The target was the thiosulfate sulfurtransferase GlpE, a rhodanese-type enzyme that transfers sulfur. The binding site was a stretch of strand, helix and loop where nonpolar side chains and exposed backbone lay near several acidic residues.

Target sequence: MTQHQPLLTPATDAGDRVAAGAFLVDDRSAGGRASAGAIPGATVTDREDLDAIFGSVAAPAVSLDTPIVVVCGSERGSGPVAEALAARGYTNVSHVEGGFPAWRDAGLPAEPGADAEGEPASSGPHEPVRQRA

Starting design, a helical minibinder of 70 residues: PNYAKAFSKLPPQDKNFFEAVLRLVIRGIKKGRAREIYRNNRRYFQRSEPLRILLKLVERIIEEGEKALQ

Here is the predicted structure of the unmutated complex.
């Protein structure tokens, strides 16, 4: 297995990659998104669920050359996730220097967190409990 | 609603997003985490009509999956 080194990029480079169609994964906790804000179009997941999204080494669920951008609260959080994806054979993995704060500070698309507006009851199978505690 | 037609209209980035959320939800049903995953991701289905339609499919899968565990 040849493992490509994941790229640590400035937020503006990450934004360009996402605008070109890269698969954006937000690995922050619910609390971090609630307080700091969210990125429209990101897939929100925990690192324990990477196999659900990306499959196994033997049976990848996403094409191995797909551009993937990982964002966390900082590169300390996104680095291990990016390396885990590279170890699964993904060849085009990057993550964001300075994490979500750098993304926001670069003026890239971001939403206020749920703390900035109340979350309405949804039309889901059961009415959700508000999540911001 | 015609879910296959809605999926076919998605650009590739949105196909990846929808499929990822669906996989997470299906895995989350047995763990009792499907509703958390839904709440974390549902607002991003609002950006287009095809995604709004597909959110209904996600909701059905959660409801039926949880019922099957009873």
């Amino acid at each position: 297995m040849t493992q490509h080194q994941p790229l640590l990029t400035p937020a503006t480079d990450a934004g360009d990659r996402v605008a070109a169609g890269a698969f954006l994964v937000d690995d922050r906790s619910a609390g971090g998104r609630a307080s700091a804000g969210a990125i429209p179009g990101a897939t929100v997941t925990d690192r324990e669920d990477l196999d659900a999204i990306f499959g196994s080494v033997a049976a990848p669920a996403v094409s191995l050359d797909t551009p993937i951008v990982v964002v966390c609260g900082s590169e300390r959080g996104s680095g291990p996730v990016a390396e885990a994806l590279a170890a699964r054979g993904y060849t085009n993995v990057s993550h964001v220097e300075g994490g979500f704060p750098a993304w926001r500070d670069a003026g890239l698309p971001a939403e206020p967190g749920a703390d900035a507006e109340g979350e309405p009851a949804s039309s889901g199978p059961h009415e959700p409990v508000r999540q911001r505690a | 609603p015609n879910y296959a037609k809605a999926f076919s209209k998605l650009p590739p980035q949105d196909k990846n997003f929808f499929e990822a959320v669906l996989r997470l939800v299906i895995r989350g049903i047995k763990k009792g985490r499907a509703r958390e995953i839904y709440r974390n991701n549902r607002r991003y289905f609002q950006r287009s009509e095809p995604l709004r339609i597909l959110l209904k499919l996600v909701e059905r899968i959660i409801e039926e999956g949880e019922k099957a565990l009873q």

The binder's second helix lay across target F23, T43 and I53 and reached the acidic region around target D49. Its third helix ran past target V44 and P40 and formed salt bridges with target D46, D49 and E111. All structures and outcomes described here were computed, and none was measured in an experiment. Each step was compared with the working design, the best variant up to that point, and mutations always refer to the binder.

Step 1, R35K in the third helix, was predicted to be harmless, with no real gain. Neither arginine nor lysine made steady contact with the target, so exchanging one positive side chain for another probably mattered little. The starting design remained the working design.

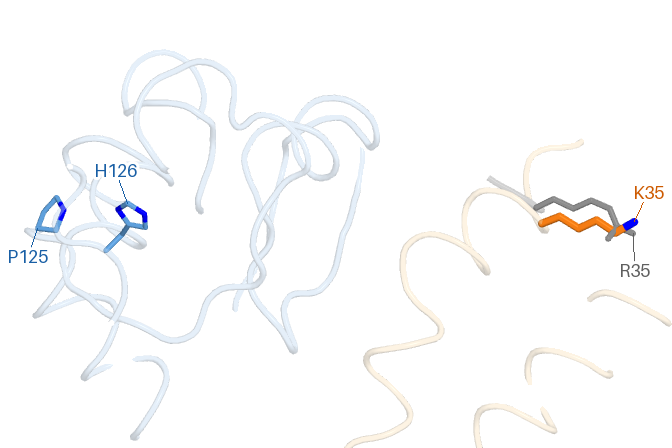
R35K with target P125 and H126, showing the old side chain in gray, the new one in orange and target residues in blue. Only one of the repeated predictions is pictured each time, with dashes for its possible hydrogen bonds; the description keeps to bonds found in a majority of the models.

Step 2 made L24R in the second helix, and the variant was predicted to bind far worse. The leucine had rested against target T45, D49 and I53, whereas the arginine variant could not be placed reliably on the target. A long, charged side chain was probably hard to accommodate beside the nonpolar I53. The leucine stayed.

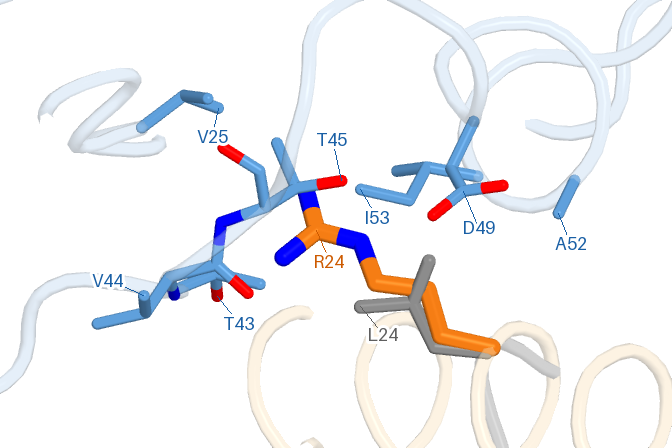
L24R laid onto the earlier design's pose, with target T45, D49, I53 and their neighbors.

Step 3 combined N41L and R43K in the third helix, a pair predicted to be very harmful. Binder N41 had touched target V44 and hydrogen-bonded to its backbone, while binder R43 had formed a salt bridge with target E111. The variant had no dependable pose and was dropped. Lysine keeps the positive charge but a leucine side chain cannot hydrogen-bond, which made N41L the likelier culprit, although this step could not separate the two.

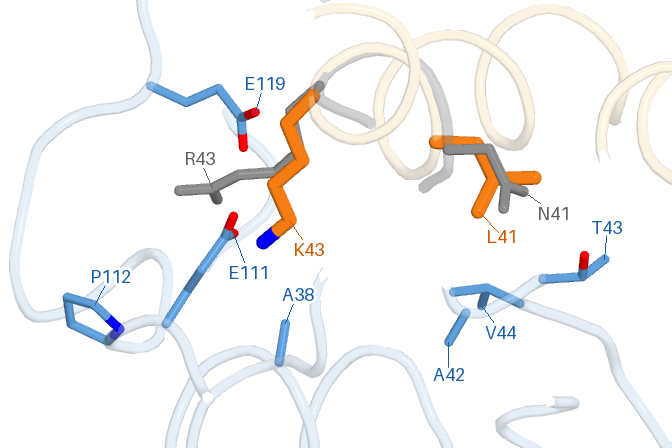
N41L and R43K overlaid on the earlier pose, with target residues including V44 and E111.

In step 4, R23N in the second helix was predicted to be harmful. The arginine had lain along target A52 and I53 and hydrogen-bonded to the backbone of I53. Asparagine is polar too, but was probably too short to do the same job. Its contacts could not be established, and R23 was retained.

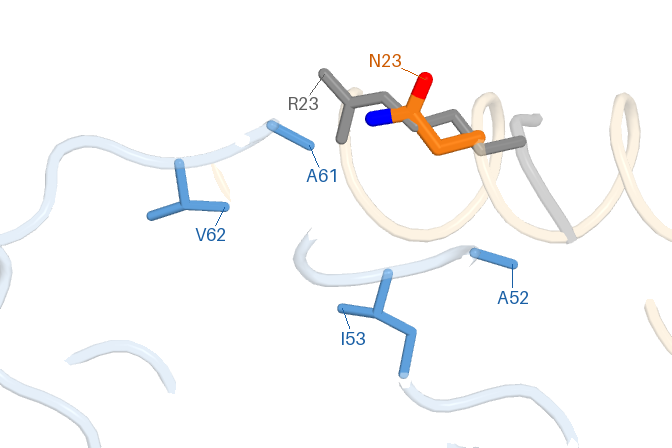
R23N with target A52, I53, A61 and V62.

The variant in step 5, A20V, was predicted to bind far worse. This alanine in the second helix had sat against target F23, T43 and I53, and with valine the binding geometry became uncertain. A nonpolar patch can seem to invite a larger side chain, but valine branches close to the backbone and may have hindered the helix's close approach. The alanine was kept.

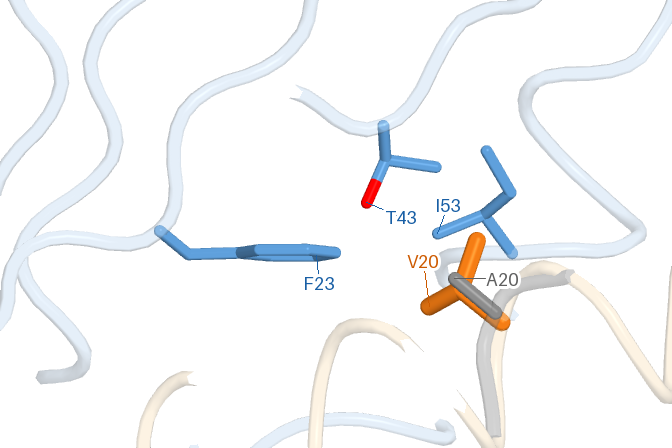
A20V placed on the earlier pose, among target F23, T43 and I53.

Step 6, R23Q, was predicted to be very harmful. No trustworthy arrangement replaced the arginine's contacts with target A52 and I53, and the variant was set aside. Glutamine is longer than asparagine yet did not rescue the position, suggesting that arginine's full reach, its charged tip or both mattered.

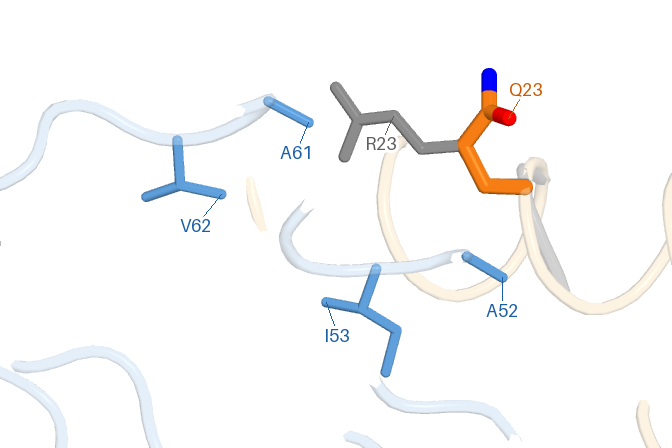
R23Q superimposed on the earlier pose, beside target A52, I53, A61 and V62.

With N41P in step 7, the design was predicted to bind far worse. The asparagine had bonded to the backbone of target V44, while the proline variant had no well-defined placement. Proline cannot supply that bond and also tends to distort helices, so either effect could have been responsible. The working design did not change.

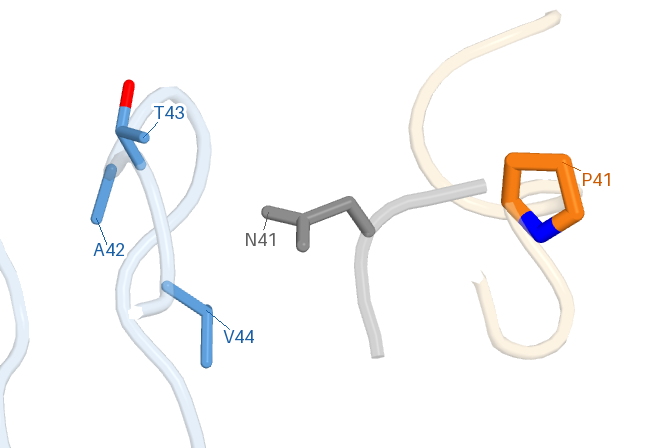
N41P laid onto the earlier pose, next to target A42, T43 and V44.

Step 8, Q13S in the second helix, left predicted binding about the same. Glutamine had touched target G21 and hydrogen-bonded to the backbone of target A22, and serine kept only the G21 contact. That bond apparently contributed little here, perhaps because water could replace it. The mutation was not carried forward.

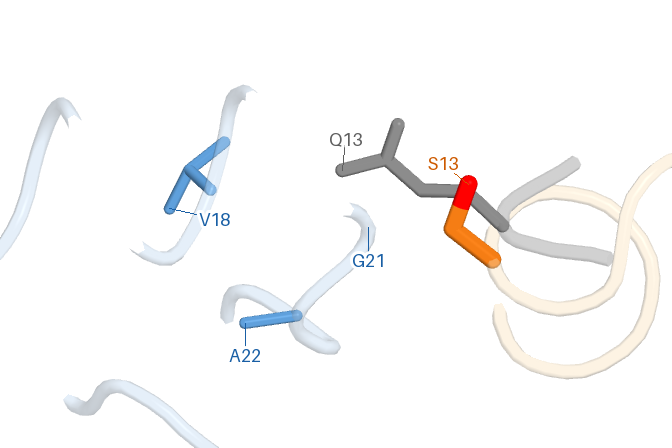
Q13S with target V18, G21 and A22.

Step 9 paired Q13I with N16L, a helical turn away, and the variant was predicted to bind far better. Binder position 13 gave up target G21 and A22 to lie against target F23. At position 16, leucine kept the asparagine's contact with F23 and also reached target V62. Covering these nonpolar groups with hydrocarbon side chains plausibly shielded them from water without burying a polar amide. Neither mutation was tried alone, and both entered the working design.

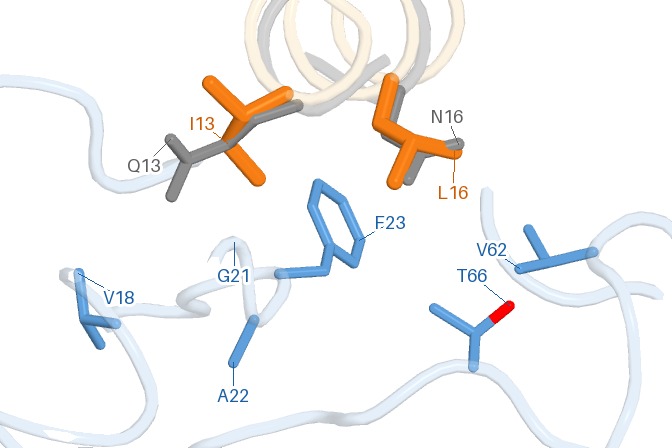
Q13I and N16L with target G21, A22, F23, V62 and nearby residues.

In step 10, R33Y and N41V in the third helix were together predicted to be very harmful. Binder R33 had formed salt bridges with target D46, E48 and D49, and binder N41 had held the backbone of target V44. The variant could not be positioned with confidence and was discarded. Tyrosine lacks the charge that suits an acidic cluster and valine lacks a polar tip, so either loss might explain the result.

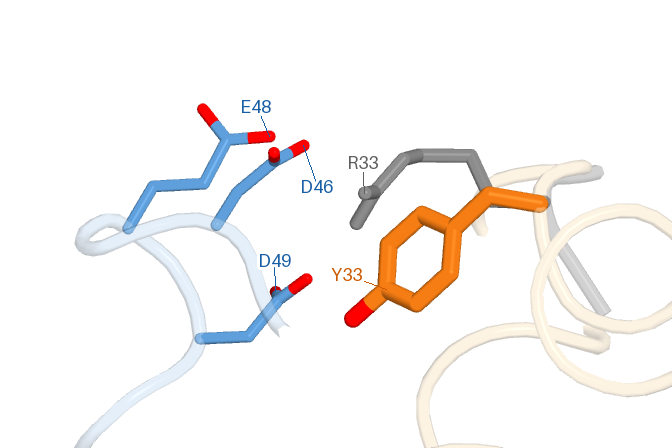
R33Y overlaid on the earlier pose, with target D46, E48 and D49.

Step 11 introduced A20S and R43V, giving a design predicted to bind far worse. Binder A20 had touched target F23 and I53, but serine retained only I53. Binder R43 had made salt bridges with target E111 and E117 and a hydrogen bond to the backbone of target P112, whereas valine merely grazed E111. Binder Y44 also lost contact with target G41. A hydroxyl on a nonpolar patch and a missing charge beside glutamates could both have been costly, and neither mutation was kept.

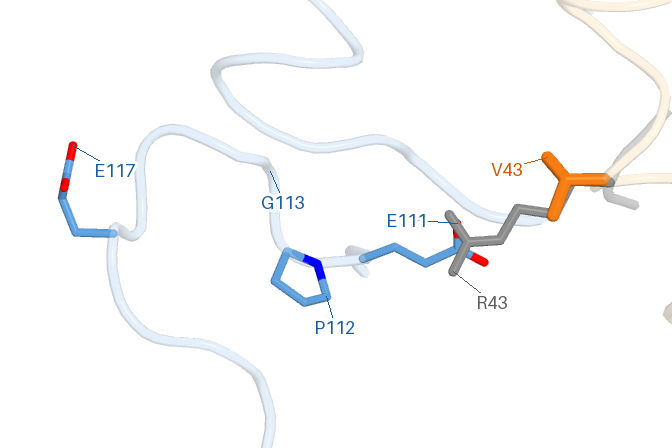
R43V with target E111, P112, G113 and E117.

Step 12, Y44E in the third helix, was predicted to be helpful. Tyrosine had rested on the target loop at P40 and G41. Glutamate preserved that packing and added a hydrogen bond to the backbone of G41. A carboxylate is a good partner for an exposed backbone NH, which probably accounted for the gain. E44 joined I13 and L16 in the working design.

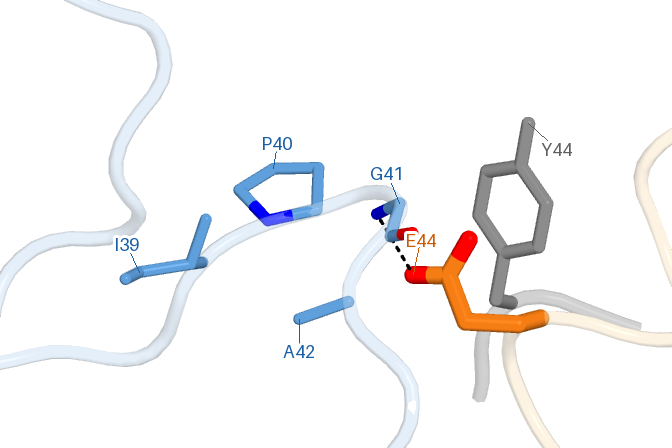
Y44E with target I39, P40, G41 and A42.

The pairing of R23V and R27K in step 13 was predicted to be very harmful. Both binder arginines had touched target A52, with R23 also bonding to the backbone of target I53 and R27 forming a salt bridge with target D51. No reliable pose emerged, and both arginines stayed. The result agreed with the earlier replacements of R23, though the lysine's share was unknown.

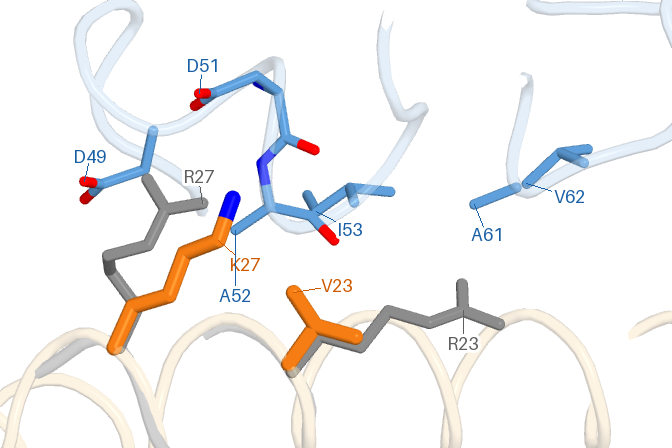
R23V and R27K placed on the earlier pose, with target residues including D51, A52 and I53.

Step 14 made L16M and V21Q in the second helix, and this design was predicted to bind far worse. Methionine kept the leucine's contacts with target F23 and V62 and added target T66, while glutamine, like valine, only brushed target T43. Elsewhere, binder R27 lost its salt bridge with target D51. These modest changes did not readily explain so large a drop. The pair was rejected.

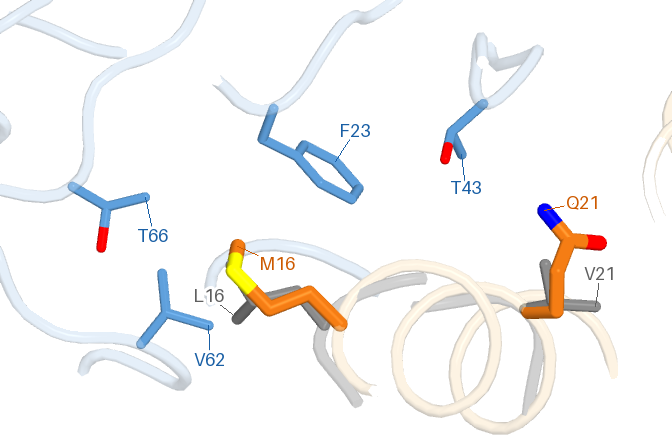
L16M and V21Q with target F23, T43, V62 and T66.

In step 15, A20V together with K31I was predicted to be very harmful. Valine touched target F23, T43 and I53, where alanine in the working design touched only I53. Isoleucine lost the lysine's salt bridge with target D49 and found no steady partner, and binder R27 lost its bridge to target D51. Crowding at position 20 would fit step 5, but the lost charge pairs may also have contributed. The working design stood.

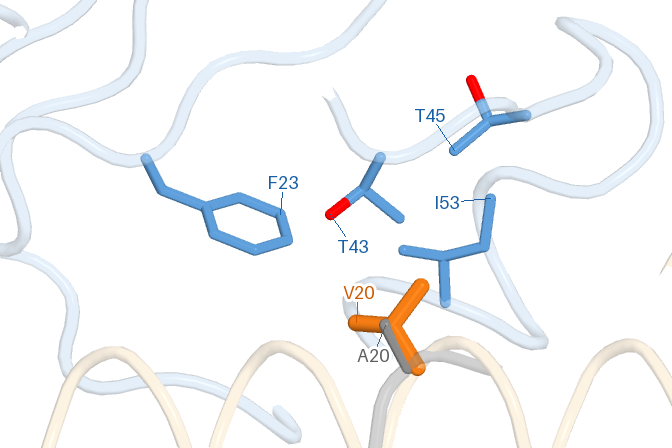
A20V with target F23, T43, T45 and I53.

Step 16 brought N40E and R47S into the third helix, and the variant was predicted to bind far worse. Binder N40 had hydrogen-bonded to target R33 and lain against both it and target V44, while binder R47 had only skimmed target G41. Glutamate might seem a natural partner for the target's arginine, but the pose was too uncertain to show any such pairing. The cause remained unclear, and neither mutation was adopted.

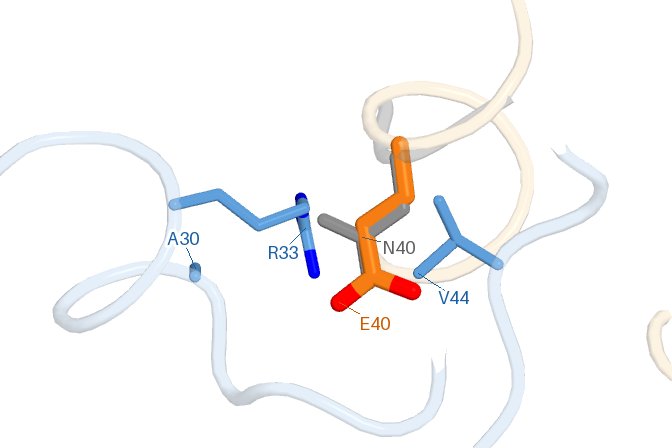
N40E superimposed on the earlier pose, with target A30, R33 and V44.

Step 17, N40F with E44S, was predicted to be harmful. Phenylalanine kept the contact with target V44 but lost the asparagine's hold on target R33. Serine still touched target G41 and bonded to its backbone, but no longer reached target P40. Elsewhere, binder F17 gained contact with target A42, binder A20 with target F23, and binder R33 with target E48. Those additions apparently did not offset the losses, and the pair was dropped.

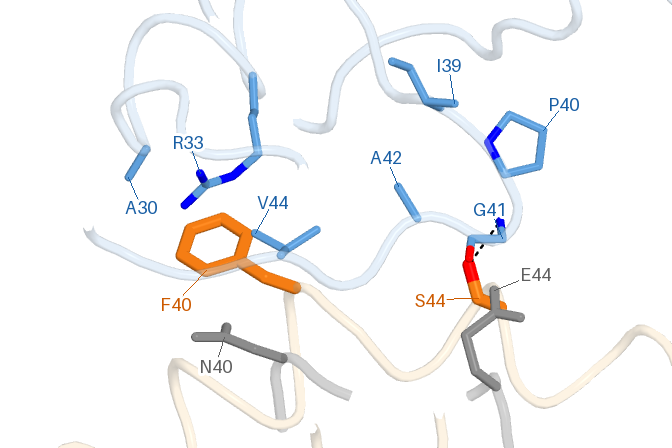
N40F and E44S with target R33, P40, G41, V44 and surrounding residues.

With N41S alone in step 18, the design was predicted to bind far worse. The asparagine's packing and backbone hydrogen bond at target V44 disappeared, and serine made no steady contact. Binder L24 also lost target T45, and binder E44 no longer packed against target G41. Serine was probably too short to reach the strand, and the wider losses suggested that N41 helped seat both helices. The asparagine stayed.

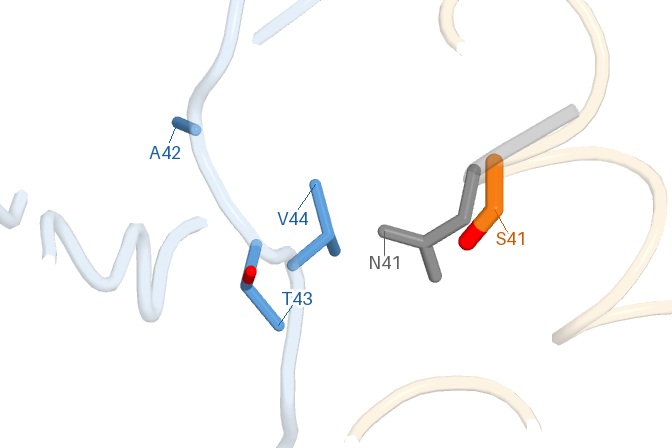
N41S with target A42, T43 and V44.

Step 19 combined I13Q with L24S, and the variant was predicted to bind better. The restored glutamine left target F23 to touch target G21 and hydrogen-bond to the backbone of G21 and A22. Serine kept the leucine's contact with target I53 but not those with T45 and D49. Binder R23 gained a bond to the backbone of target A52 and contact with target A61, and binder R33 gained a salt bridge with target E48. Meanwhile, binder R27 lost its bridge to target D51, and binder E44 its packing against target G41. A smaller residue at position 24 may have let the helix settle differently, but neither mutation could be credited alone. Both were kept.

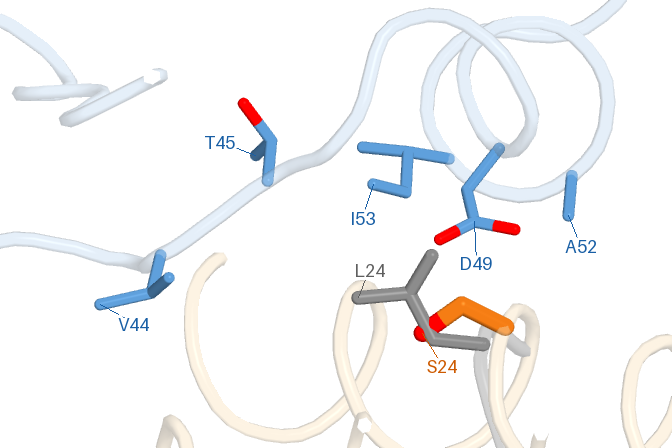
L24S with target V44, T45, D49, A52 and I53.

That variant was the best of the series. It differed from the start by N16L, L24S and Y44E, had a confidently modelled interface and was predicted to bind far better than the starting design.

Final design: PNYAKAFSKLPPQDKLFFEAVLRSVIRGIKKGRAREIYRNNRREFQRSEPLRILLKLVERIIEEGEKALQ

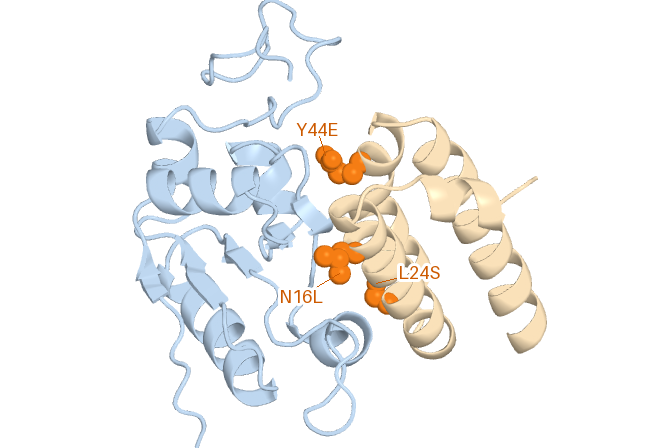
The whole final complex, with the target in pale blue, the binder in pale orange and side chains that differ from the start as orange spheres.

Along the binder's second helix, the predictions favored leucine at position 16 against target F23 and V62, a small alanine at 20 beside target I53, and arginine at 23 reaching the backbone of target A52 and I53. The evidence for L16 came only from paired mutations, and binder F17, on target T43, was never varied. Position 13 accepted several side chains, and position 24 accommodated leucine or, alongside Q13, serine.

Along the third helix, they favored polar groups able to reach the target's backbone: asparagine at 41 for target V44 and glutamate at 44 for target G41. Paired mutations also pointed, less firmly, to arginine at 33 for target E48 and D49, asparagine at 40 for target R33, and arginine at 43 for target E111. They argued most clearly against valine at 20, arginine at 24, shortening R23 or replacing N41, and they showed that extra contacts alone did not guarantee better predicted binding.